Two kinds of surface meet at this site. Strands supply exposed phenylalanines and other hydrophobic side chains, while a neighboring helix and several loops bring histidine, glutamate, glutamine and asparagine, with a tyrosine among them. A binder has to cover the greasy part closely without leaving its own polar or charged groups poorly matched where the two kinds of surface meet.

The target is a nuclear transport factor 2 family protein from Bacteroidota, and the sequence shown may be one domain of it. The binder is a nanobody, a single antibody domain that reaches its target mainly through three loops, CDR1 to CDR3. The structures are computed, and every effect reported here rests on a structure prediction model's interface score, not on a measurement. Residues are numbered sequentially along each chain as shown, not by an antibody scheme.

Target sequence: MIKLKRSYINCFAVVMLIFLARCQPAADEPSYNAQNDQAAVQAILSVLDDNDASLDRKLEIWVDDLVHMAPGYPANTDKDALRRHLEEQKTYGYSDMRHEIIELDSYPDLVLMRGRVIGTFYPANQNAPVAFRTNNLFVFRRLEDNSLKIWKVIFNQSGK

Starting nanobody: DVQLQASGGGSVQAGGSLRLSCVASQNVSSFFAIGWYRQVPGSQRERVALIYWIFEIYAGSVEGRFTISRDNAKNSIYLQMNNLKPEDSAVYYCRADRGESYWGQGTQVTVSS

In the starting model, CDR2 covers most of the hydrophobic surface. Binder Trp53 and Phe55 reach target Phe132, and binder Tyr52 lies against target Tyr92 and Phe121. CDR1 contributes Phe32, beside the helix, and CDR3 places Asp97 near target Glu88, a like-charged neighbor, while also hydrogen-bonding to target Tyr92. This design is the first template.

## F32Y + Y52G + I54T

This variant changes one CDR1 residue and two in CDR2. In the template, Phe32 packs among target Tyr73, His85, Glu88, Gln89 and Tyr92, and its backbone hydrogen-bonds to Tyr73. Tyr52 packs on Tyr92 and Phe121, and Ile54 on Gln157.

Once F32Y + Y52G + I54T is made, the binder is predicted to grip the target far more loosely than the template does. None of the three new residues is placed reliably against the target. Glycine has no side chain to replace the tyrosine ring, which probably contributes, but the three mutations can't be separated here. The template stays as it was.

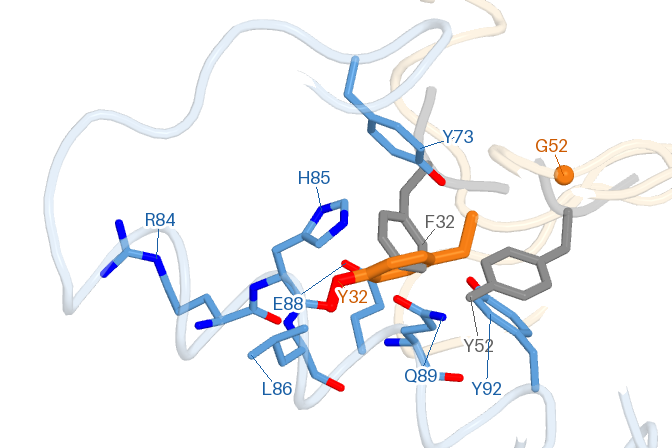
Close-up of F32Y and Y52G, with the old side chains in gray, the new ones in orange and target residues, including Tyr73, Glu88, Gln89 and Tyr92, in blue. These views use one predicted model apiece and draw its polar contacts as dashes; some don't hold up in repeat predictions, and the text doesn't count them.

## I54H + A59N

Both mutations are in CDR2. Ile54 packs on target Gln157, and Ala59 sits at the edge of the interface, only just reaching target Asn127.

I54H + A59N / the target: unfavorable, by prediction. Neither His54 nor Asn59 settles into a dependable position. Histidine is more polar than isoleucine and may suit this mostly hydrophobic neighborhood less well, though Asn59 could share the blame. The template is kept.

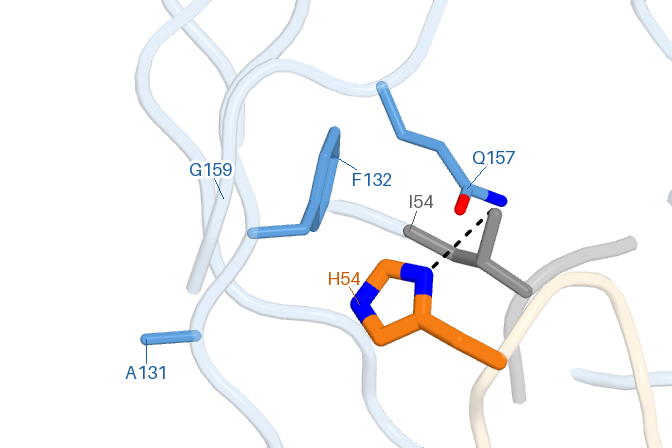
Close-up of I54H, with target residues Ala131, Phe132, Gln157 and Gly159.

## S29P

Ser29 is a CDR1 residue at the margin of the interface, with no more than a glancing contact to target Gly72. The mutation swaps a small polar side chain for a rigid, nonpolar one.

Under S29P, predicted binding to the target is essentially unaffected. Pro29 makes the same marginal contact with Gly72, so there is little interaction here to gain or lose. The template does not change.

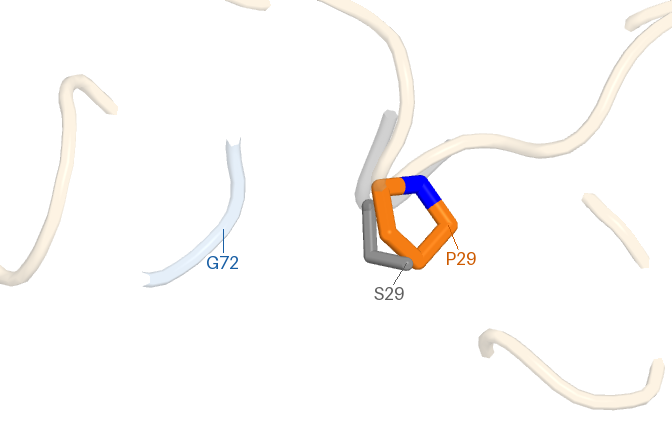
Close-up of S29P beside target Gly72.

## Y52T

Here Tyr52 is changed alone. Its ring packs on target Tyr92, from the helix, and target Phe121, from a strand. Threonine is smaller and has no ring.

Once Y52T is made, the binder is expected to hold the target much more loosely than the template does. Thr52 has no reliable placement at the interface. The likely reason is size and aromaticity: threonine is too small to cover what the tyrosine covers. The mutation is not carried forward.

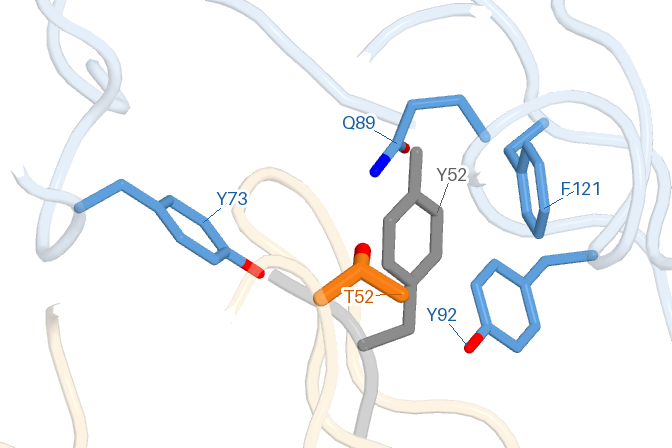
Close-up of Y52T, with target residues Tyr73, Gln89, Tyr92 and Phe121.

## A33G + W53M

Ala33, in CDR1, packs on target Tyr92. Trp53, in CDR2, is a major contact, lying against target Pro71, Phe132, Thr134 and Phe155 while its backbone hydrogen-bonds to Tyr73. The variant trims the first to glycine and replaces the second's bulky ring system with a flexible, unbranched side chain.

A33G + W53M / the target: favorable, by prediction. Gly33 now makes a backbone hydrogen bond to Tyr92. Met53 packs on Pro71, Tyr73 and Phe155 and keeps the backbone hydrogen bond to Tyr73. Elsewhere, binder Arg47 packs on target Asn125 and hydrogen-bonds to Asn127, and Tyr52 gains a hydrogen bond to Gln89. Smaller side chains may let the two surfaces fit together better, but the pair was changed together and neither mutation earns the credit alone. Both enter the new template.

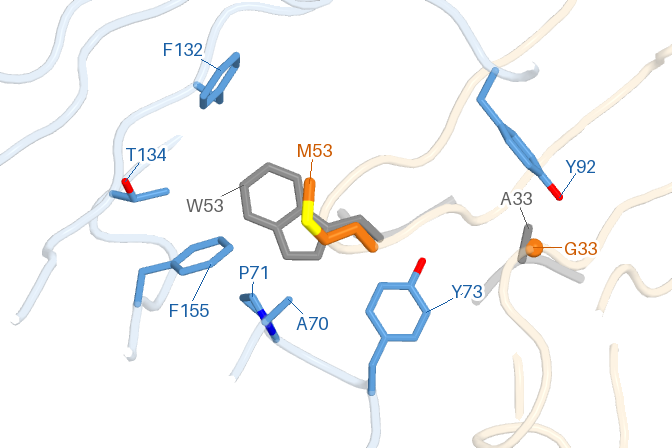
Close-up of W53M and A33G, with target residues including Pro71, Tyr73, Tyr92, Phe132 and Phe155.

## I54M

In the updated template, Ile54 packs on target Pro71, Phe132 and Gln157. Methionine keeps the hydrophobic character but is longer and lacks the branch next to the backbone.

Under I54M, binding to the target is predicted to be better. Met54 keeps all three contacts and adds Thr134. Its extra length probably accounts for the wider coverage, and since this is a single mutation, the gain belongs to it. Met54 joins Gly33 and Met53 in the template.

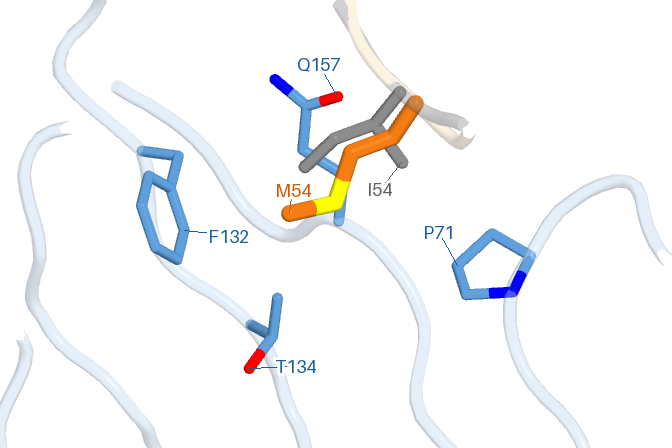
Close-up of I54M, with target residues Pro71, Phe132, Thr134 and Gln157.

## A59D

Ala59 still lies at the rim of CDR2, with only a slight contact to target Asn127. The mutation adds a negative charge there.

Once A59D is made, the binder is predicted to grip the target about as tightly as the template does. Asp59 has the same slight contact with Asn127. A charge at this margin probably buries little and so costs little. The template is unchanged.

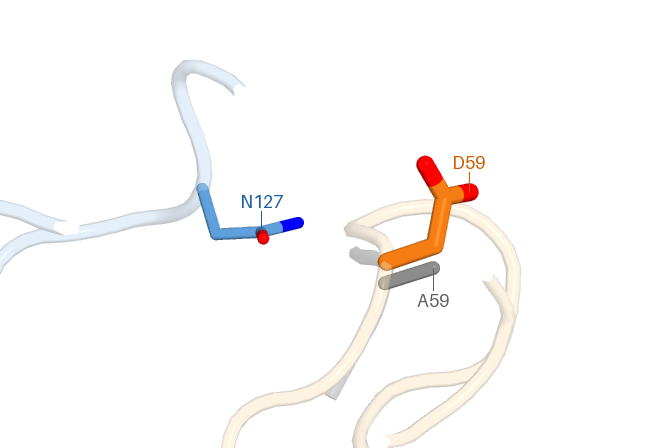
Close-up of A59D beside target Asn127.

## Y52D

In this template, Tyr52 hydrogen-bonds to target Gln89 and packs on Gln89, Tyr92 and Phe121. Aspartate replaces the ring with a short, negatively charged side chain.

Y52D / the target: strongly unfavorable, by prediction. Asp52 can't be placed with confidence. A small charged group is a poor substitute for an aromatic ring against Tyr92 and Phe121, which is the probable cause. Tyr52 remains in the template.

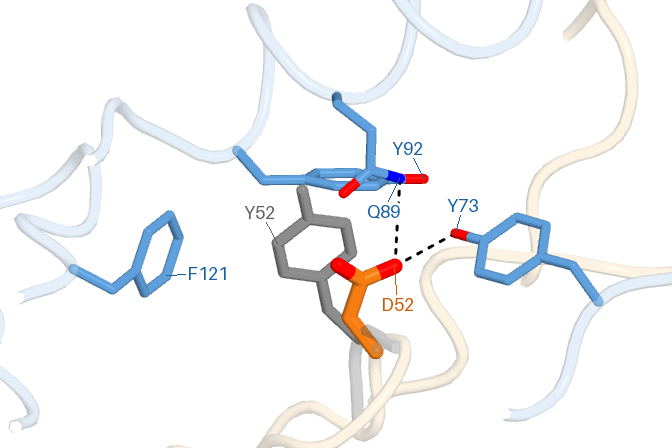
Close-up of Y52D, with target residues Tyr73, Gln89, Tyr92 and Phe121.

## G33A + M53W

This variant puts the starting residues back at two positions while leaving Met54 in place. Gly33 makes a backbone hydrogen bond to target Tyr92. Met53 packs on Pro71, Tyr73 and Phe155, with its backbone hydrogen-bonded to Tyr73.

Under G33A + M53W, binding to the target is predicted to be far worse. Ala33 packs on Tyr92 but no longer makes the hydrogen bond, whereas Trp53 retains the contacts listed for Met53. Nearby, Met54 loses its contact with Pro71. The bulkier pair may crowd Met54, although these modest changes don't fully explain so large a drop. Gly33 and Met53 stay.

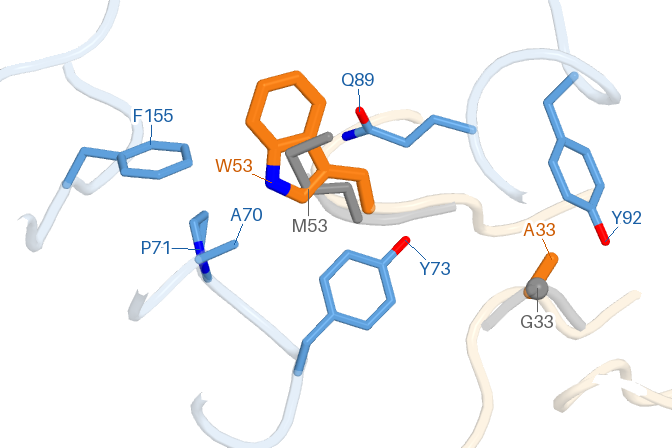
Close-up of M53W and G33A, with target residues including Pro71, Tyr73, Gln89, Tyr92 and Phe155.

## S29P, on the newer template

The same CDR1 mutation is now made in a different background. Ser29 just brushes target Gly72 and Pro74.

S29P / the target: no appreciable effect, by prediction. Pro29 grazes Gly72, Tyr73 and Pro74, a marginal contact still. As before, the position seems too peripheral for the swap to matter much. The template keeps Ser29.

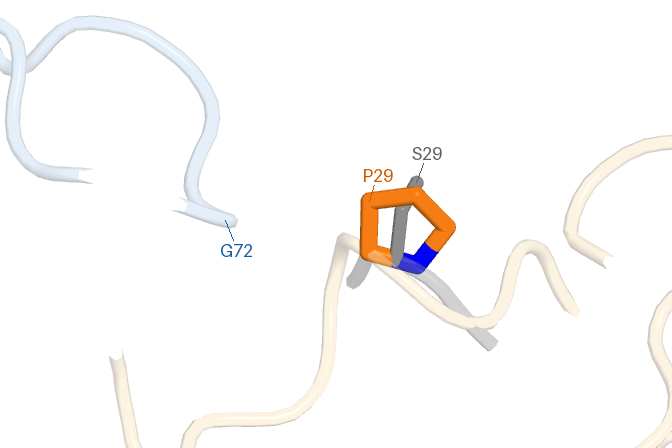
Close-up of S29P in the newer template, beside target Gly72.

## Y52S

Tyr52 again starts from its hydrogen bond to target Gln89 and its packing on Gln89, Tyr92 and Phe121. Serine keeps a hydroxyl group but loses the ring.

Once Y52S is made, the binder is predicted to grip the target far more loosely than the template does. Ser52 does find a position, hydrogen-bonding to Tyr73 and packing on Tyr92, but contact with Gln89 and Phe121 is gone. A new hydrogen bond apparently does not make up for the lost aromatic surface. The template stands.

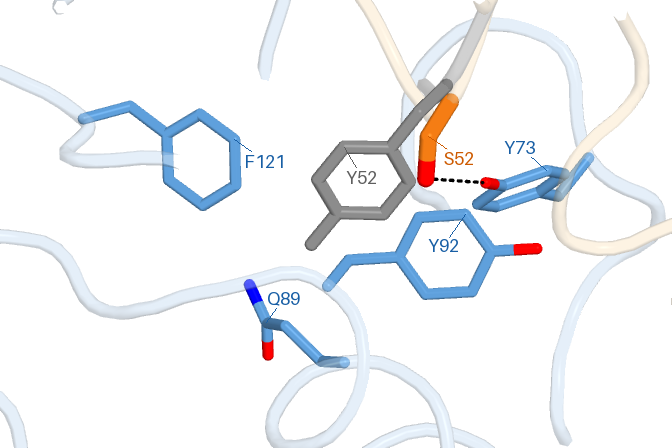
Close-up of Y52S, with target residues Tyr73, Gln89, Tyr92 and Phe121.

## I34V + A59D

Ile34, in CDR1, has no lasting contact with the target, and Ala59 touches Asn127 only lightly. One mutation slightly shortens a hydrophobic side chain; the other adds a charge at the rim.

I34V + A59D / the target: no clear effect, by prediction. Val34 also stays out of contact, and Asp59 touches Asn127 as lightly as alanine did. The result fits two positions that contribute little directly. Neither mutation is carried forward.

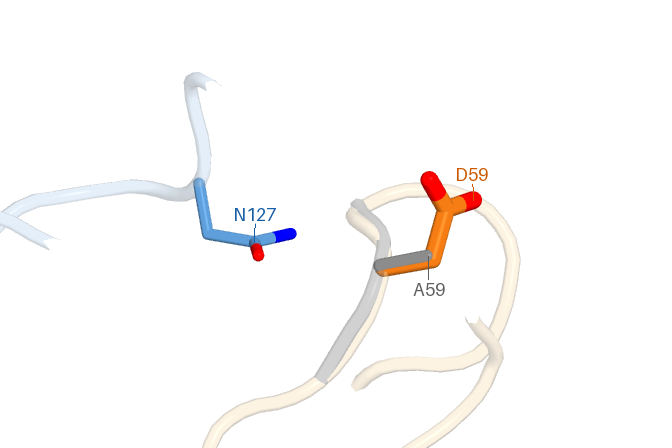
Close-up of A59D, from the variant that also carries I34V, beside target Asn127.

## S29D + Y52K

Ser29 skims target Gly72 and Pro74, while Tyr52 keeps its contacts with Gln89, Tyr92 and Phe121. The variant introduces a negative charge at the first position and a long, positively charged side chain at the second.

Under S29D + Y52K, binding to the target is predicted to be much worse. Neither new residue has a trustworthy placement. Lysine has length but no ring, and its charge is probably ill suited to the aromatic contacts, though Asp29 may add to the loss. The template is retained.

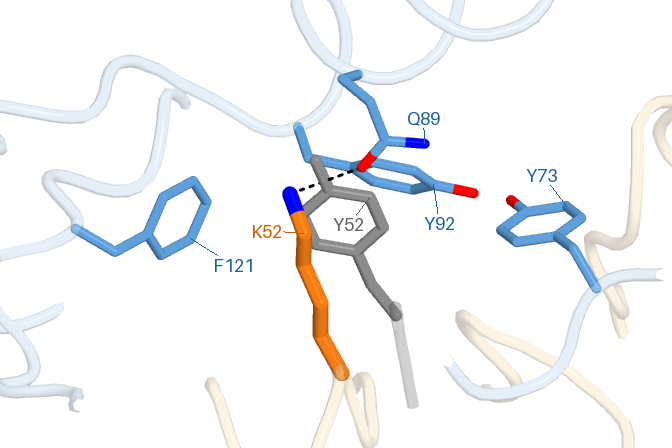
Close-up of Y52K, with target residues Tyr73, Gln89, Tyr92 and Phe121.

## I34V + Y52F + E56N

Three positions change. Ile34 has no steady target contact, and neither does Glu56 in CDR2. Tyr52 has its hydrogen bond to Gln89 and its packing on Gln89, Tyr92 and Phe121; phenylalanine keeps the ring but drops the hydroxyl.

Once I34V + Y52F + E56N is made, the binder is predicted to grip the target more tightly than the template does. Phe52 gives up Gln89 but still packs on Tyr92 and Phe121. Asn56 comes just within reach of Val130, and Val34 remains out of contact. The backbones of Arg47 and Arg98 gain hydrogen bonds to Asn127 and Glu88, and Tyr58 forms a backbone-to-backbone one with Ala128. Keeping the ring at position 52 is probably important, but the gain can't be assigned to any one mutation. All three enter the template.

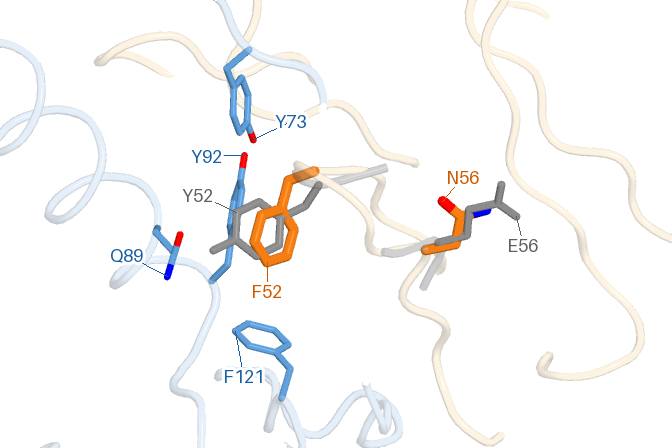
Close-up of Y52F and E56N, with target residues Tyr73, Gln89, Tyr92 and Phe121.

## F32L + Y58N + D97N

Each CDR loop takes one mutation. Phe32 packs among Tyr73, His85, Glu88, Gln89 and Tyr92, and its backbone hydrogen-bonds to Tyr73. Tyr58 shares its backbone hydrogen bond with Ala128, and Asp97 hydrogen-bonds to and packs on Tyr92.

F32L + Y58N + D97N / the target: strongly unfavorable, by prediction. All three replacements lack a dependable pose. Losing the aromatic ring at position 32 may matter, but the combination hides each mutation's share. The template is unchanged.

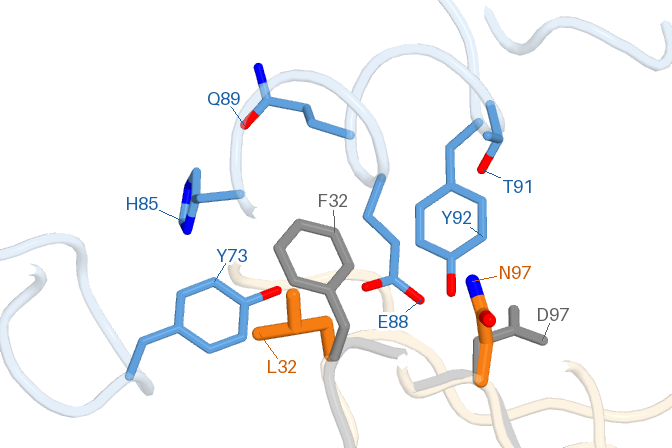
Close-up of F32L and D97N, with the variant laid onto the earlier design's pose and target residues including Tyr73, His85, Glu88, Gln89 and Tyr92.

## L50H + F52L + Y58L

All three positions are in CDR2. Leu50 packs on target Tyr92, Phe52 on Tyr92 and Phe121, and Tyr58 pairs through its backbone with Ala128.

Under L50H + F52L + Y58L, binding to the target is predicted to be far worse. The model gives no trustworthy position to any of the new residues. Leucine is hydrophobic but not aromatic, so it may not replace Phe52 adequately; the other two changes could be equally costly. None is kept.

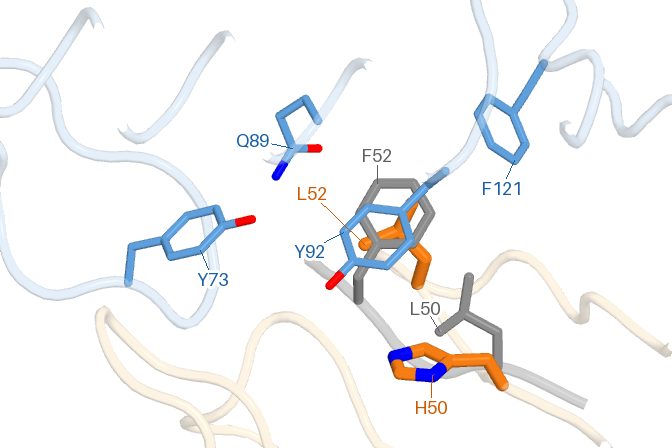
Close-up of F52L and L50H, with target residues Tyr73, Gln89, Tyr92 and Phe121.

## F52L + F55L + Y58R

Phe52 packs on target Tyr92 and Phe121, and Phe55 on Phe121, Val130 and Phe132. Tyr58 again makes its backbone hydrogen bond with Ala128. The variant removes three aromatic rings and adds a positive charge.

Once F52L + F55L + Y58R is made, the binder is predicted to hold the target far more loosely than the template does. The new side chains are all uncertain in position. Reduced aromatic coverage is a plausible reason, but no single mutation can be held responsible. The template again stays as it was.

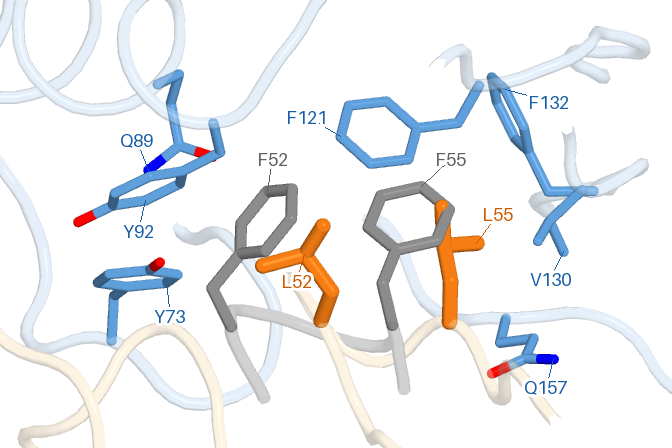
Close-up of F55L and F52L, with target residues including Tyr92, Phe121, Val130 and Phe132.

## The final design and what the site wants

The best design is the template that gained I34V + Y52F + E56N, on top of A33G + W53M and I54M. It is predicted to bind far better than the starting nanobody, with a confidently modelled interface.

Final nanobody: DVQLQASGGGSVQAGGSLRLSCVASQNVSSFFGVGWYRQVPGSQRERVALIFMMFNIYAGSVEGRFTISRDNAKNSIYLQMNNLKPEDSAVYYCRADRGESYWGQGTQVTVSS

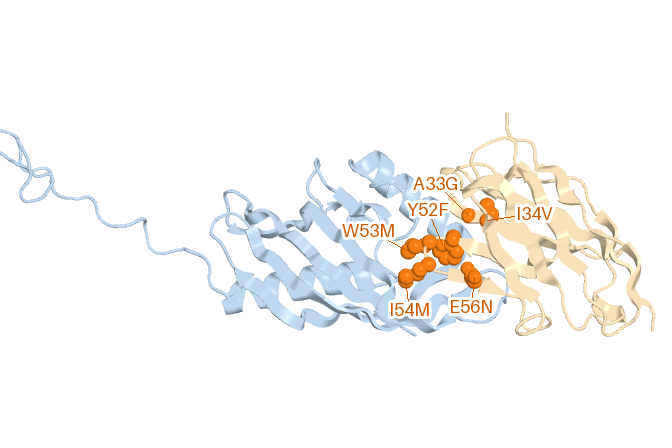
The whole final complex, with the target in pale blue, the binder in pale orange and the side chains that differ from the start as orange spheres.

The predictions favor a CDR2 that presents a nearly continuous hydrophobic face. Position 52 is the clearest lesson. It wants a large aromatic side chain against target Tyr92 and Phe121: tyrosine works, and phenylalanine is present in the best design. Threonine, serine and aspartate each fail there alone, while glycine, lysine and leucine fail in company.

Position 54 favors a long, flexible hydrophobic side chain. Methionine improves on isoleucine by itself, reaching Pro71, Phe132, Thr134 and Gln157; the polar replacements threonine and histidine appear only in losing combinations. At positions 33 and 53, glycine with methionine is preferred to alanine with tryptophan in both directions tested, but only as a pair.

Phe32, Leu50, Phe55, Tyr58 and Asp97 also sit at the modelled interface. Every variant that changes them loses, always with other mutations present, so keeping them is the cautious choice rather than a proven need. Backbone hydrogen bonds from Arg47, Arg98 and Gly99 add polar contacts around the hydrophobic center, though those residues were never varied.

The rim is more forgiving. Proline at 29 and aspartate at 59 make little predicted difference, so neither position looks like a promising source of affinity. What to avoid above all is a small or charged side chain at position 52, where the target offers aromatic surface to cover.